# Redesigning the interface of a helical minibinder for bacterial flavodoxin

Target, a bacterial flavodoxin: MAKSLVAYFSATGTTKRLAERLAKVAGADLFQIEPQQPYTSADLNWSDGSSRTTQEKNDPSTRPAITGSPDTAPYDVVYIGFPIWWYTAPNVVHTFLEACNLAGKTVVPFATSDGSSMGRTAQSLAASAQGAKVEQGAVLNGASDARLARFVGRFQ

Starting binder, 92 residues: MTDEEIRREYEALRRLVIRLTNEAYERYEDEADALAGADALDDLDALLARMEEDVRELFAGNPFAYKFLKELQKGTEPTDPELQAEVLRRVQ

Structure prediction before any mutation:
């Protein structure tokens, strides 16, 4: 039986609530990716050219620090959850992936979005998940428990 | 408008627009999964272009909703009423 982890970043709570549901459906352990410096409302103001998230979008090589990462050795499947920011995963998700040993594991992105598709997010995340098989994943806003079960079933 | 009224109006339009857009995208999920991998990037880009065209056609009769979708796709999820009000102004 594959053992699985649901790791997620959430700034507003929307992704956290989805990740908690996904972990229950998958029978997975749950890990919150916590930036050392939490995002404030001012940080999330995308119309402000100097806001933290706008600066991170303009320099996709930045790696916001996180407070810690889990031991990934027990897991065959890692679900990685995040809100879509500017058509892709937030830079802090890349911090997490680069901090983990993911070689030989299946990494499955899942996202919340305000109308964006997954786009090329999986391809972007693969650069930070060396040696893992990174799946395309899905946007799962509002997904029923049945849809979550079907999603998980593809990787268990 | 009060913060609560802005939030309510923004969320009502957001829910509608996101629901319709996600339904259109879900029709492509199996194809997208089959194209996951470095060797299929041109095919994935073509699929994404078809998805975008379907969404554009979905909102052809409602250019304000389409413009709202394009504002929603930018940036981060706004919970601040001031930013929500700015988005509503931009799509008028």
């Amino acid at each position: 039986m594959a053992k699985s982890l649901v790791a997620y970043f959430s700034a507003t709570g929307t992704t956290k609530r989805l990740a908690e549901r996904l972990a229950k459906v998958a029978g997975a352990d749950l890990f919150q990716i916590e930036p050392q410096q939490p995002y404030t409302s001012a940080d999330l103001n995308w119309s402000d050219g100097s806001s933290r998230t706008t600066q991170e979008k303009n320099d996709p090589s930045t790696r916001p620090a996180i407070t810690g990462s889990p031991d990934t050795a027990p897991y065959d499947v890692v679900y990685i959850g995040f809100p879509i920011w500017w058509y892709t995963a937030p830079n802090v998700v890349h911090t997490f992936l680069e901090a983990c040993n993911l070689a030989g594991k299946t990494v499955v992105p899942f996202a919340t979005s305000d109308g964006s598709s997954m786009g090329r997010t999986a391809q972007s995340l693969a650069a930070s998940a060396q040696g893992a098989k990174v799946e395309q994943g899905a946007v799962l806003n509002g997904a029923s428990d049945a849809r979550l079960a079907r999603f998980v079933g593809r990787f268990q | 408008m009060t913060d609560e009224e802005i939030r309510r109006e923004y969320e009502a339009l957001r829910r509608l627009v996101i629901r319709l857009t996600n339904e259109a995208y879900e029709r492509y999920e199996d194809e997208a999964d089959a194209l996951a991998g470095a060797d299929a990037l041109d095919d994935l880009d073509a699929l994404l272009a078809r998805m975008e065209e379907d969404v554009r056609e979905l909102f052809a009769g409602n250019p304000f909703a389409y413009k709202f979708l394009k504002e929603l796709q930018k940036g981060t999820e706004p919970t601040d009423p001031e930013l929500q009000a700015e988005v509503l102004r931009r799509v008028q």

The site had three main parts. The binder's first three helices lay across the target's loop from D114 to G119. Acidic binder residues paired with target R120, R147 and R154. The loop after binder helix 3, along with helix 4, met a largely aromatic patch that included target W46, W85 and W86.

Nothing here was measured in a lab: the structures and all effects on binding are computational predictions. Each mutant was made from the current lead, initially the starting design, and compared with it.

## The charged contacts

The first mutant was D45N/E71D. Binder D45 had formed a salt bridge with target R120, while E71 only grazed target W46. By the model, this mutant was far less likely to bind, and no reliable complex emerged. Asparagine keeps aspartate's shape but lacks its charge, so losing the bridge was a plausible cause, though E71D may have contributed.

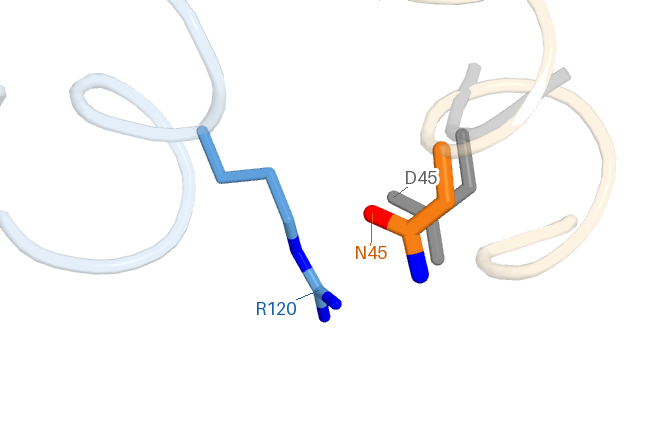
D45N near target R120, overlaid on the earlier pose, with the old side chain in gray, the new one in orange and target residues in blue. Here and below, any dashes link polar atoms that lie close in one sampled model; some don't hold up in repeat predictions, and the text doesn't count them.

D45E/L69K altered the same R120 partner, plus a leucine that rested on target G115. It came out far behind in the prediction, without a trustworthy pose. Glutamate kept the charge, so either its extra length was a poor fit or the lysine was unwelcome in a spot suited to nonpolar packing.

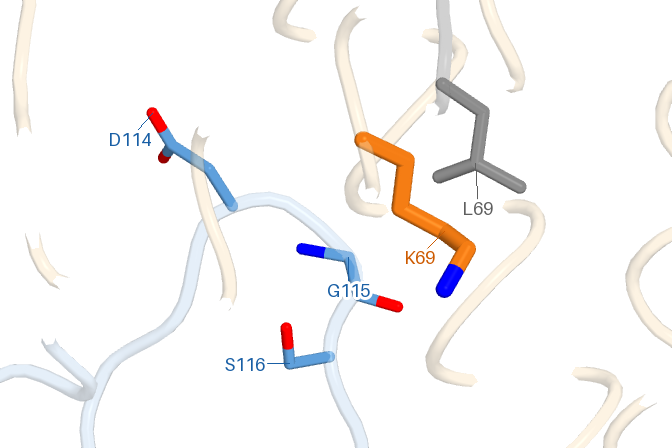
L69K beside target D114, G115 and S116, overlaid on the earlier pose.

In E29V/E77M, the original E29 had paired with target R147, and E77 had hydrogen-bonded to target T12 and T14. The model made binding much less likely and could not place the binder with confidence. Neither hydrophobic replacement could make those polar interactions, which probably mattered at one or both positions.

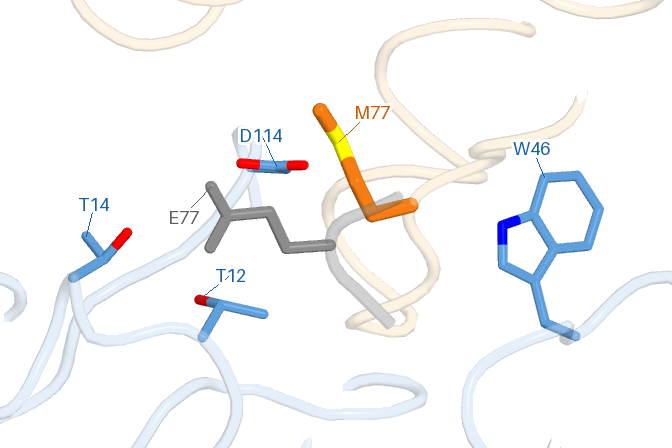
E77M near target T12, T14, W46 and D114, overlaid on the earlier pose.

R14Q/I18V changed two binder residues facing target D114: R14 made a salt bridge with it and I18 lay against it. This mutant was less likely to bind, by the model. V18 still reached D114, but Q14 had no consistent contact, and binder T76 lost its hold on target L44 while picking up W46. The missing charge pair was a reasonable suspect.

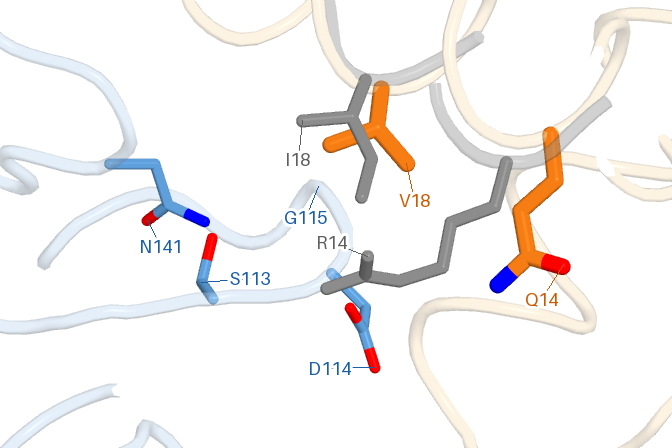
R14Q and I18V with target S113, D114, G115 and N141.

D45L/E86R replaced the R120 partner and a glutamate that just brushed target S47. The prediction put it far behind, with no dependable pose. Leucine cannot pair with arginine, and E86R also reversed a charge. All three replacements of D45 had fared badly, suggesting a preference for aspartate, although none was tested alone. The starting design remained the current lead.

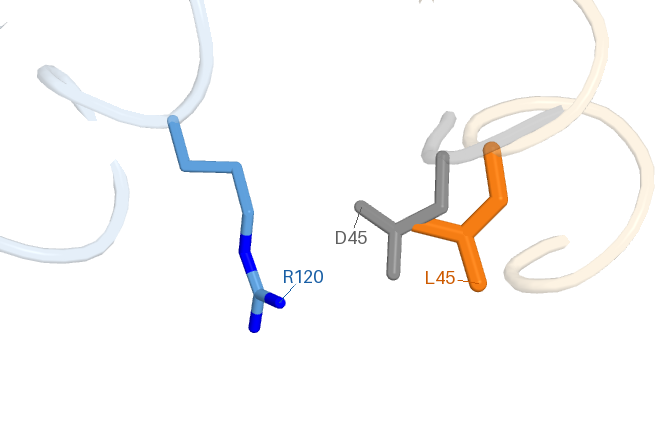
D45L near target R120, overlaid on the earlier pose.

## The tryptophan patch and the rim

L41W/T76P changed a leucine lying against target Q123 and a loop threonine that contacted target L44, T53 and W85, including a hydrogen bond to the L44 backbone. It came out ahead in the prediction and became the current lead.

W41 kept the Q123 contact. P76 sat against all three of the threonine's partners and also W46, to which its backbone made a hydrogen bond. Binder K74 gained a backbone hydrogen bond with target W86, though E77 lost its bond to T12. Proline stiffens a loop and fits well against aromatic rings, which may have helped, but the larger surface of W41 could have helped too.

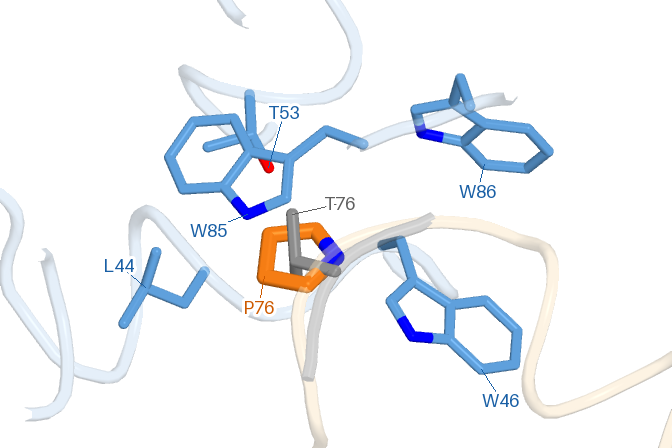
T76P among target L44, W46, T53, W85 and W86.

E26D/L83T shortened two binder side chains. E26 had both leaned on target R147 and formed a salt bridge with it, while L83 covered target N45 and W46. By the model, binding became less likely. D26 kept the bridge without the packing, T83 only skimmed N45, and binder E86 lost a hydrogen bond to S47. Reduced surface contact probably outweighed a new bridge from binder E29 to R154.

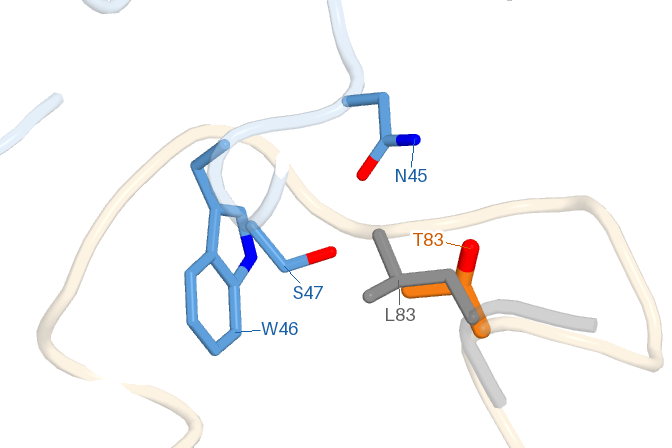
L83T beside target N45, W46 and S47.

Next came T21E/P76M, at a threonine resting on target G115 and the proline nestled among L44, W46, T53 and W85. This mutant fell far behind in the prediction. M76 retained only W46, E21 made just glancing contacts, and binder Y25 lost its hydrogen bond to the G115 backbone. A flexible methionine may have loosened the loop, and a carboxylate was probably a poor match for the glycine surface.

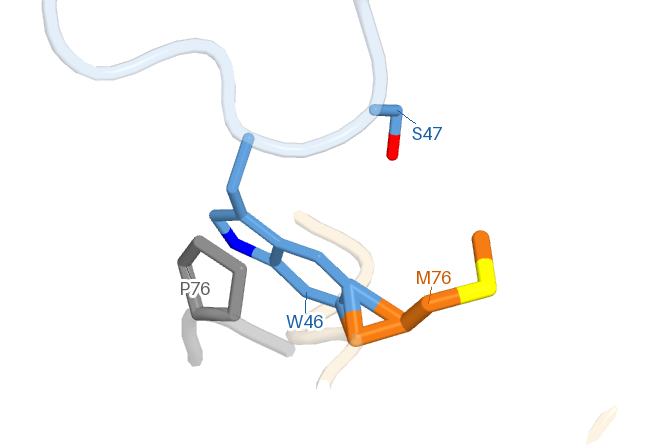
P76M near target W46 and S47, with the old binder overlaid on the new pose.

For A36I/E86L, the alanine had touched target Q136 and the glutamate had hydrogen-bonded to target S47. The model rated the mutant less likely to bind. I36 reached target E135 as well as Q136, while L86 scarcely met S47. Placing hydrophobic groups beside these polar residues may have been unfavorable, but the contacts gave no clear explanation.

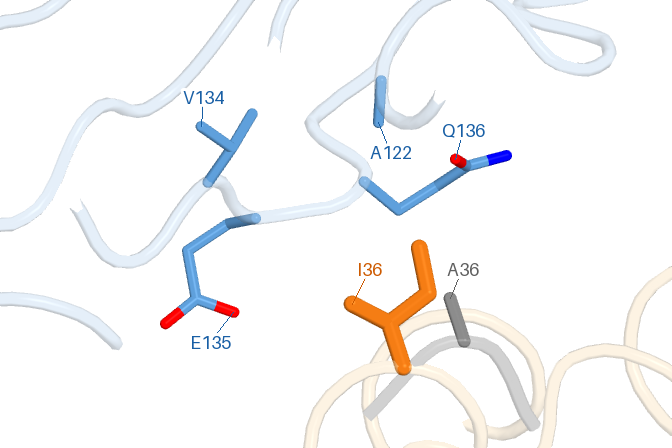
A36I with target A122, V134, E135 and Q136.

L69M/P76K changed the leucine on target G115 and, again, the proline in the aromatic patch. It came out behind in the prediction. M69 made no lasting contact, K76 only grazed W46, and binder K74 lost its interactions with W86. New salt bridges to target R150 and R154 did not make up the difference. As with methionine at 76, a long flexible side chain seemed unable to fill the proline's niche. L41W/T76P stayed the current lead.

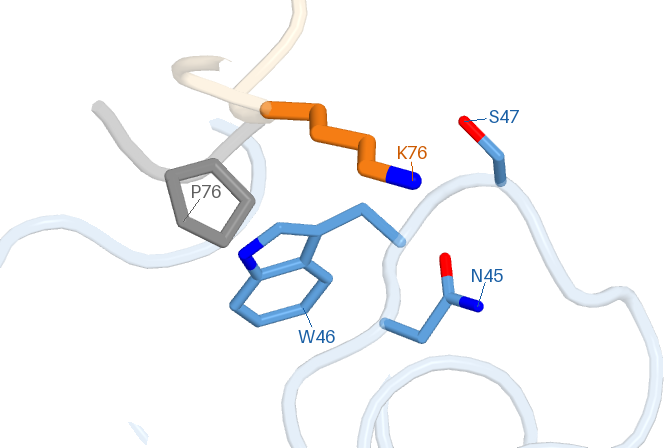
P76K near target N45, W46 and S47, with the old binder overlaid on the new pose.

## Around G115 and W46

N22L/E71V replaced two polar residues that made little contact: N22 lay at the edge of target S113, V139 and N141, and E71 at the edge of W46. This mutant was more likely to bind, by the model, and took over as the current lead. L22 settled against G115, V139 and N141, and V71 against W46, although binder E86 lost its bond to S47. Both substitutions turned marginal contacts into nonpolar packing, a likely source of the gain, though their shares could not be separated.

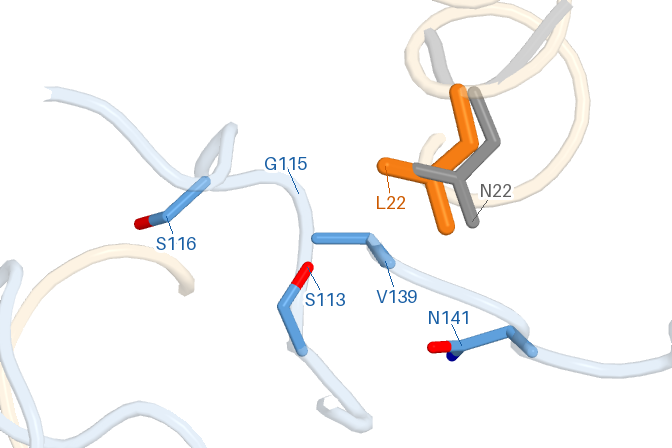
N22L with target S113, G115, S116, V139 and N141.

In R14Y/Q73N, the arginine had been paired with target D114. The glutamine had contacted target Y87 and G115 and hydrogen-bonded to the G115 backbone. The prediction placed the mutant behind. Y14 offered D114 packing and a hydrogen bond, and N73 formed hydrogen bonds with Y87 and S116. However, binder L22 lost G115, V71 lost W46 and K74 lost its packing on W86. The new bonds apparently did not repay those losses, and, as with R14Q, the salt bridge to D114 was gone.

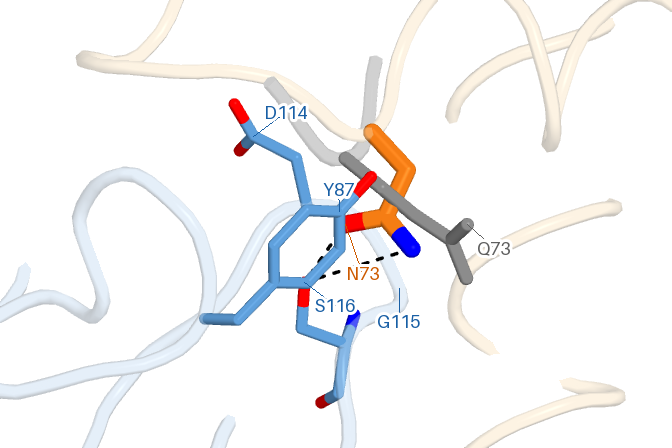
Q73N beside target Y87, D114, G115 and S116.

E26F/L83F put aromatic rings in place of a glutamate paired with target R147 and a leucine that by now only brushed target N45, W46 and S47. It came out about level in the prediction and was not kept. F26 lay against R147 without a salt bridge, and F83 engaged all three of its neighbors, while P76 lost its hydrogen bond to W46. Gains and losses may have canceled. Together with E26D, this hinted that packing on R147 mattered at position 26, perhaps as much as charge.

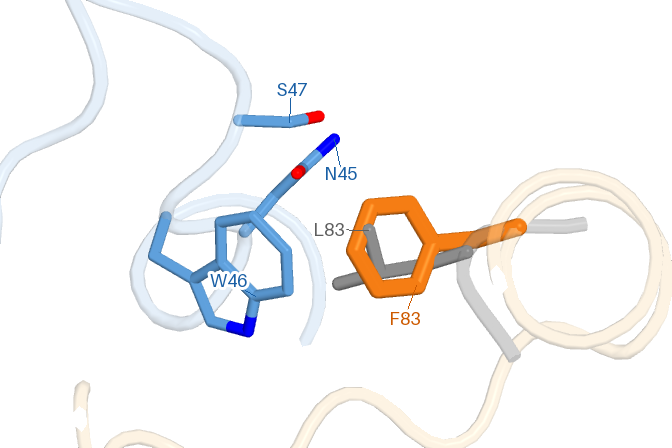
L83F against target N45, W46 and S47.

## Helix 2 and the neighboring contacts

L44F/P78V changed binder L44, which only just reached target G119 and Q136, and binder P78, which skimmed target W46 and D114. By the model, it was more likely to bind, and it became the current lead. F44 spread across G119, R120 and Q136. V78 made firm contact with W46, while binder V87 lost its own. The larger ring plausibly filled space over the glycine, and valine may have suited the tryptophan better, but neither substitution was tested separately.

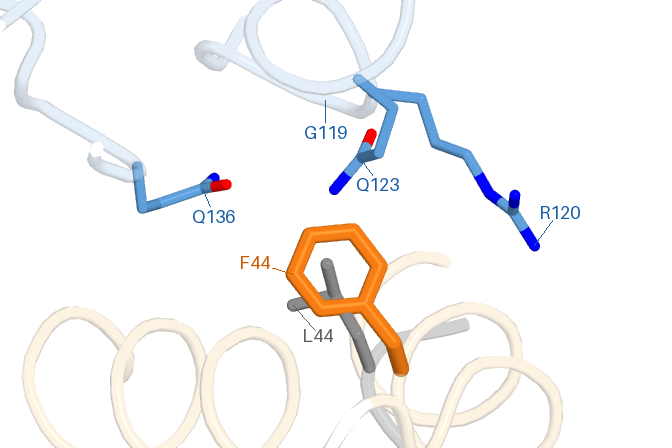
Binder L44F with target G119, R120, Q123 and Q136.

L69Y/Q73R altered two residues resting on target G115, of which Q73 also touched Y87 and bonded to the G115 backbone. The predicted chance of binding was essentially unchanged, so the current lead stayed. Both new side chains preserved the packing, and a backbone hydrogen bond from R73 to S116 replaced the bond to G115. Binder Y25 gained contact with G115 as L22 lost it, so the mutant seemed to trade contacts of similar worth.

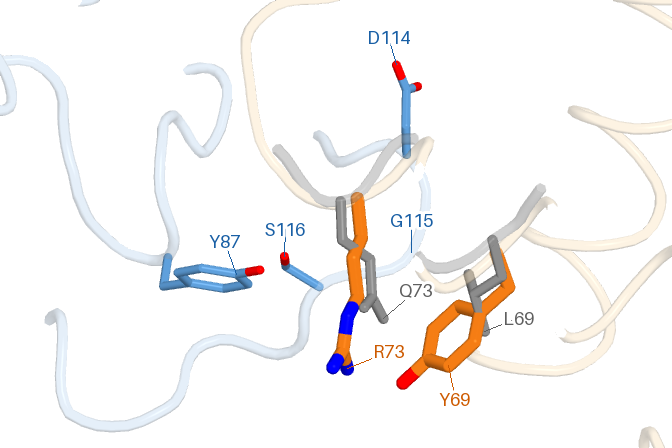
L69Y and Q73R with target Y87, D114, G115 and S116.

E29F/L69P replaced a salt-bridge partner of target R147 and the leucine on G115. It came out far behind in the prediction, and no credible complex was found. Like E29V, it removed the charge at 29. A proline within helix 3 could also have disrupted the backbone, so either substitution might have been responsible.

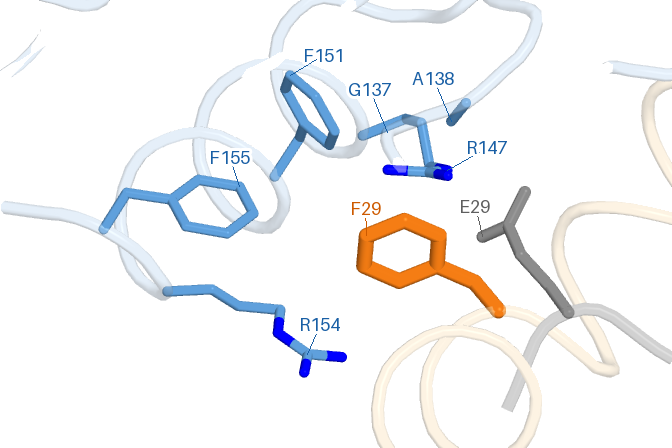
E29F near target G137, A138, R147, F151, R154 and F155, overlaid on the earlier pose.

## The interface as a whole

The best design carried N22L/L41W/L44F/E71V/T76P/P78V. By the model, it was far more likely to bind than the starting design, and its interface was predicted with confidence.

Final binder: MTDEEIRREYEALRRLVIRLTLEAYERYEDEADALAGADAWDDFDALLARMEEDVRELFAGNPFAYKFLKVLQKGPEVTDPELQAEVLRRVQ

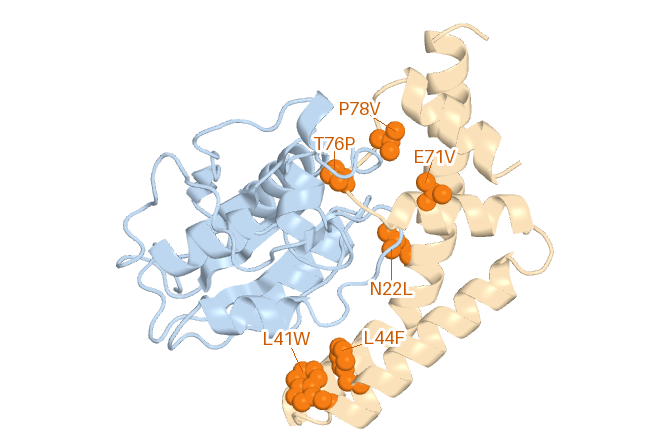
The final complex, with the target in pale blue, the binder in pale orange and side chains that differ from the start as orange spheres.

Since every mutant carried two substitutions, the preferences at single positions are inferences. The predictions favored keeping the charge pairs: binder D45 with target R120, E29 with R147, and R14 with D114. Binder D33 also paired with R154 but was never varied, and E77 supplied hydrogen bonds to target T12 and T14. Position 26 appeared to need enough reach to lie along R147, which glutamate and phenylalanine both had.

Between these polar contacts, the predictions favored close nonpolar packing. That meant proline at binder 76 in the tryptophan patch, valines at 71 and 78 against target W46, leucine at 22 by G115 and V139, and aromatic rings at 41 and 44 near R120. Leucine or tyrosine at 69 kept G115 covered.

The model disfavored mutants that replaced D45, E29 or R14, placed a long flexible residue at 76, put a charge at 21 or 69, or introduced proline into helix 3. Extra salt bridges or hydrogen bonds did not improve the prediction when they came with lost packing on the G115 loop or the tryptophans.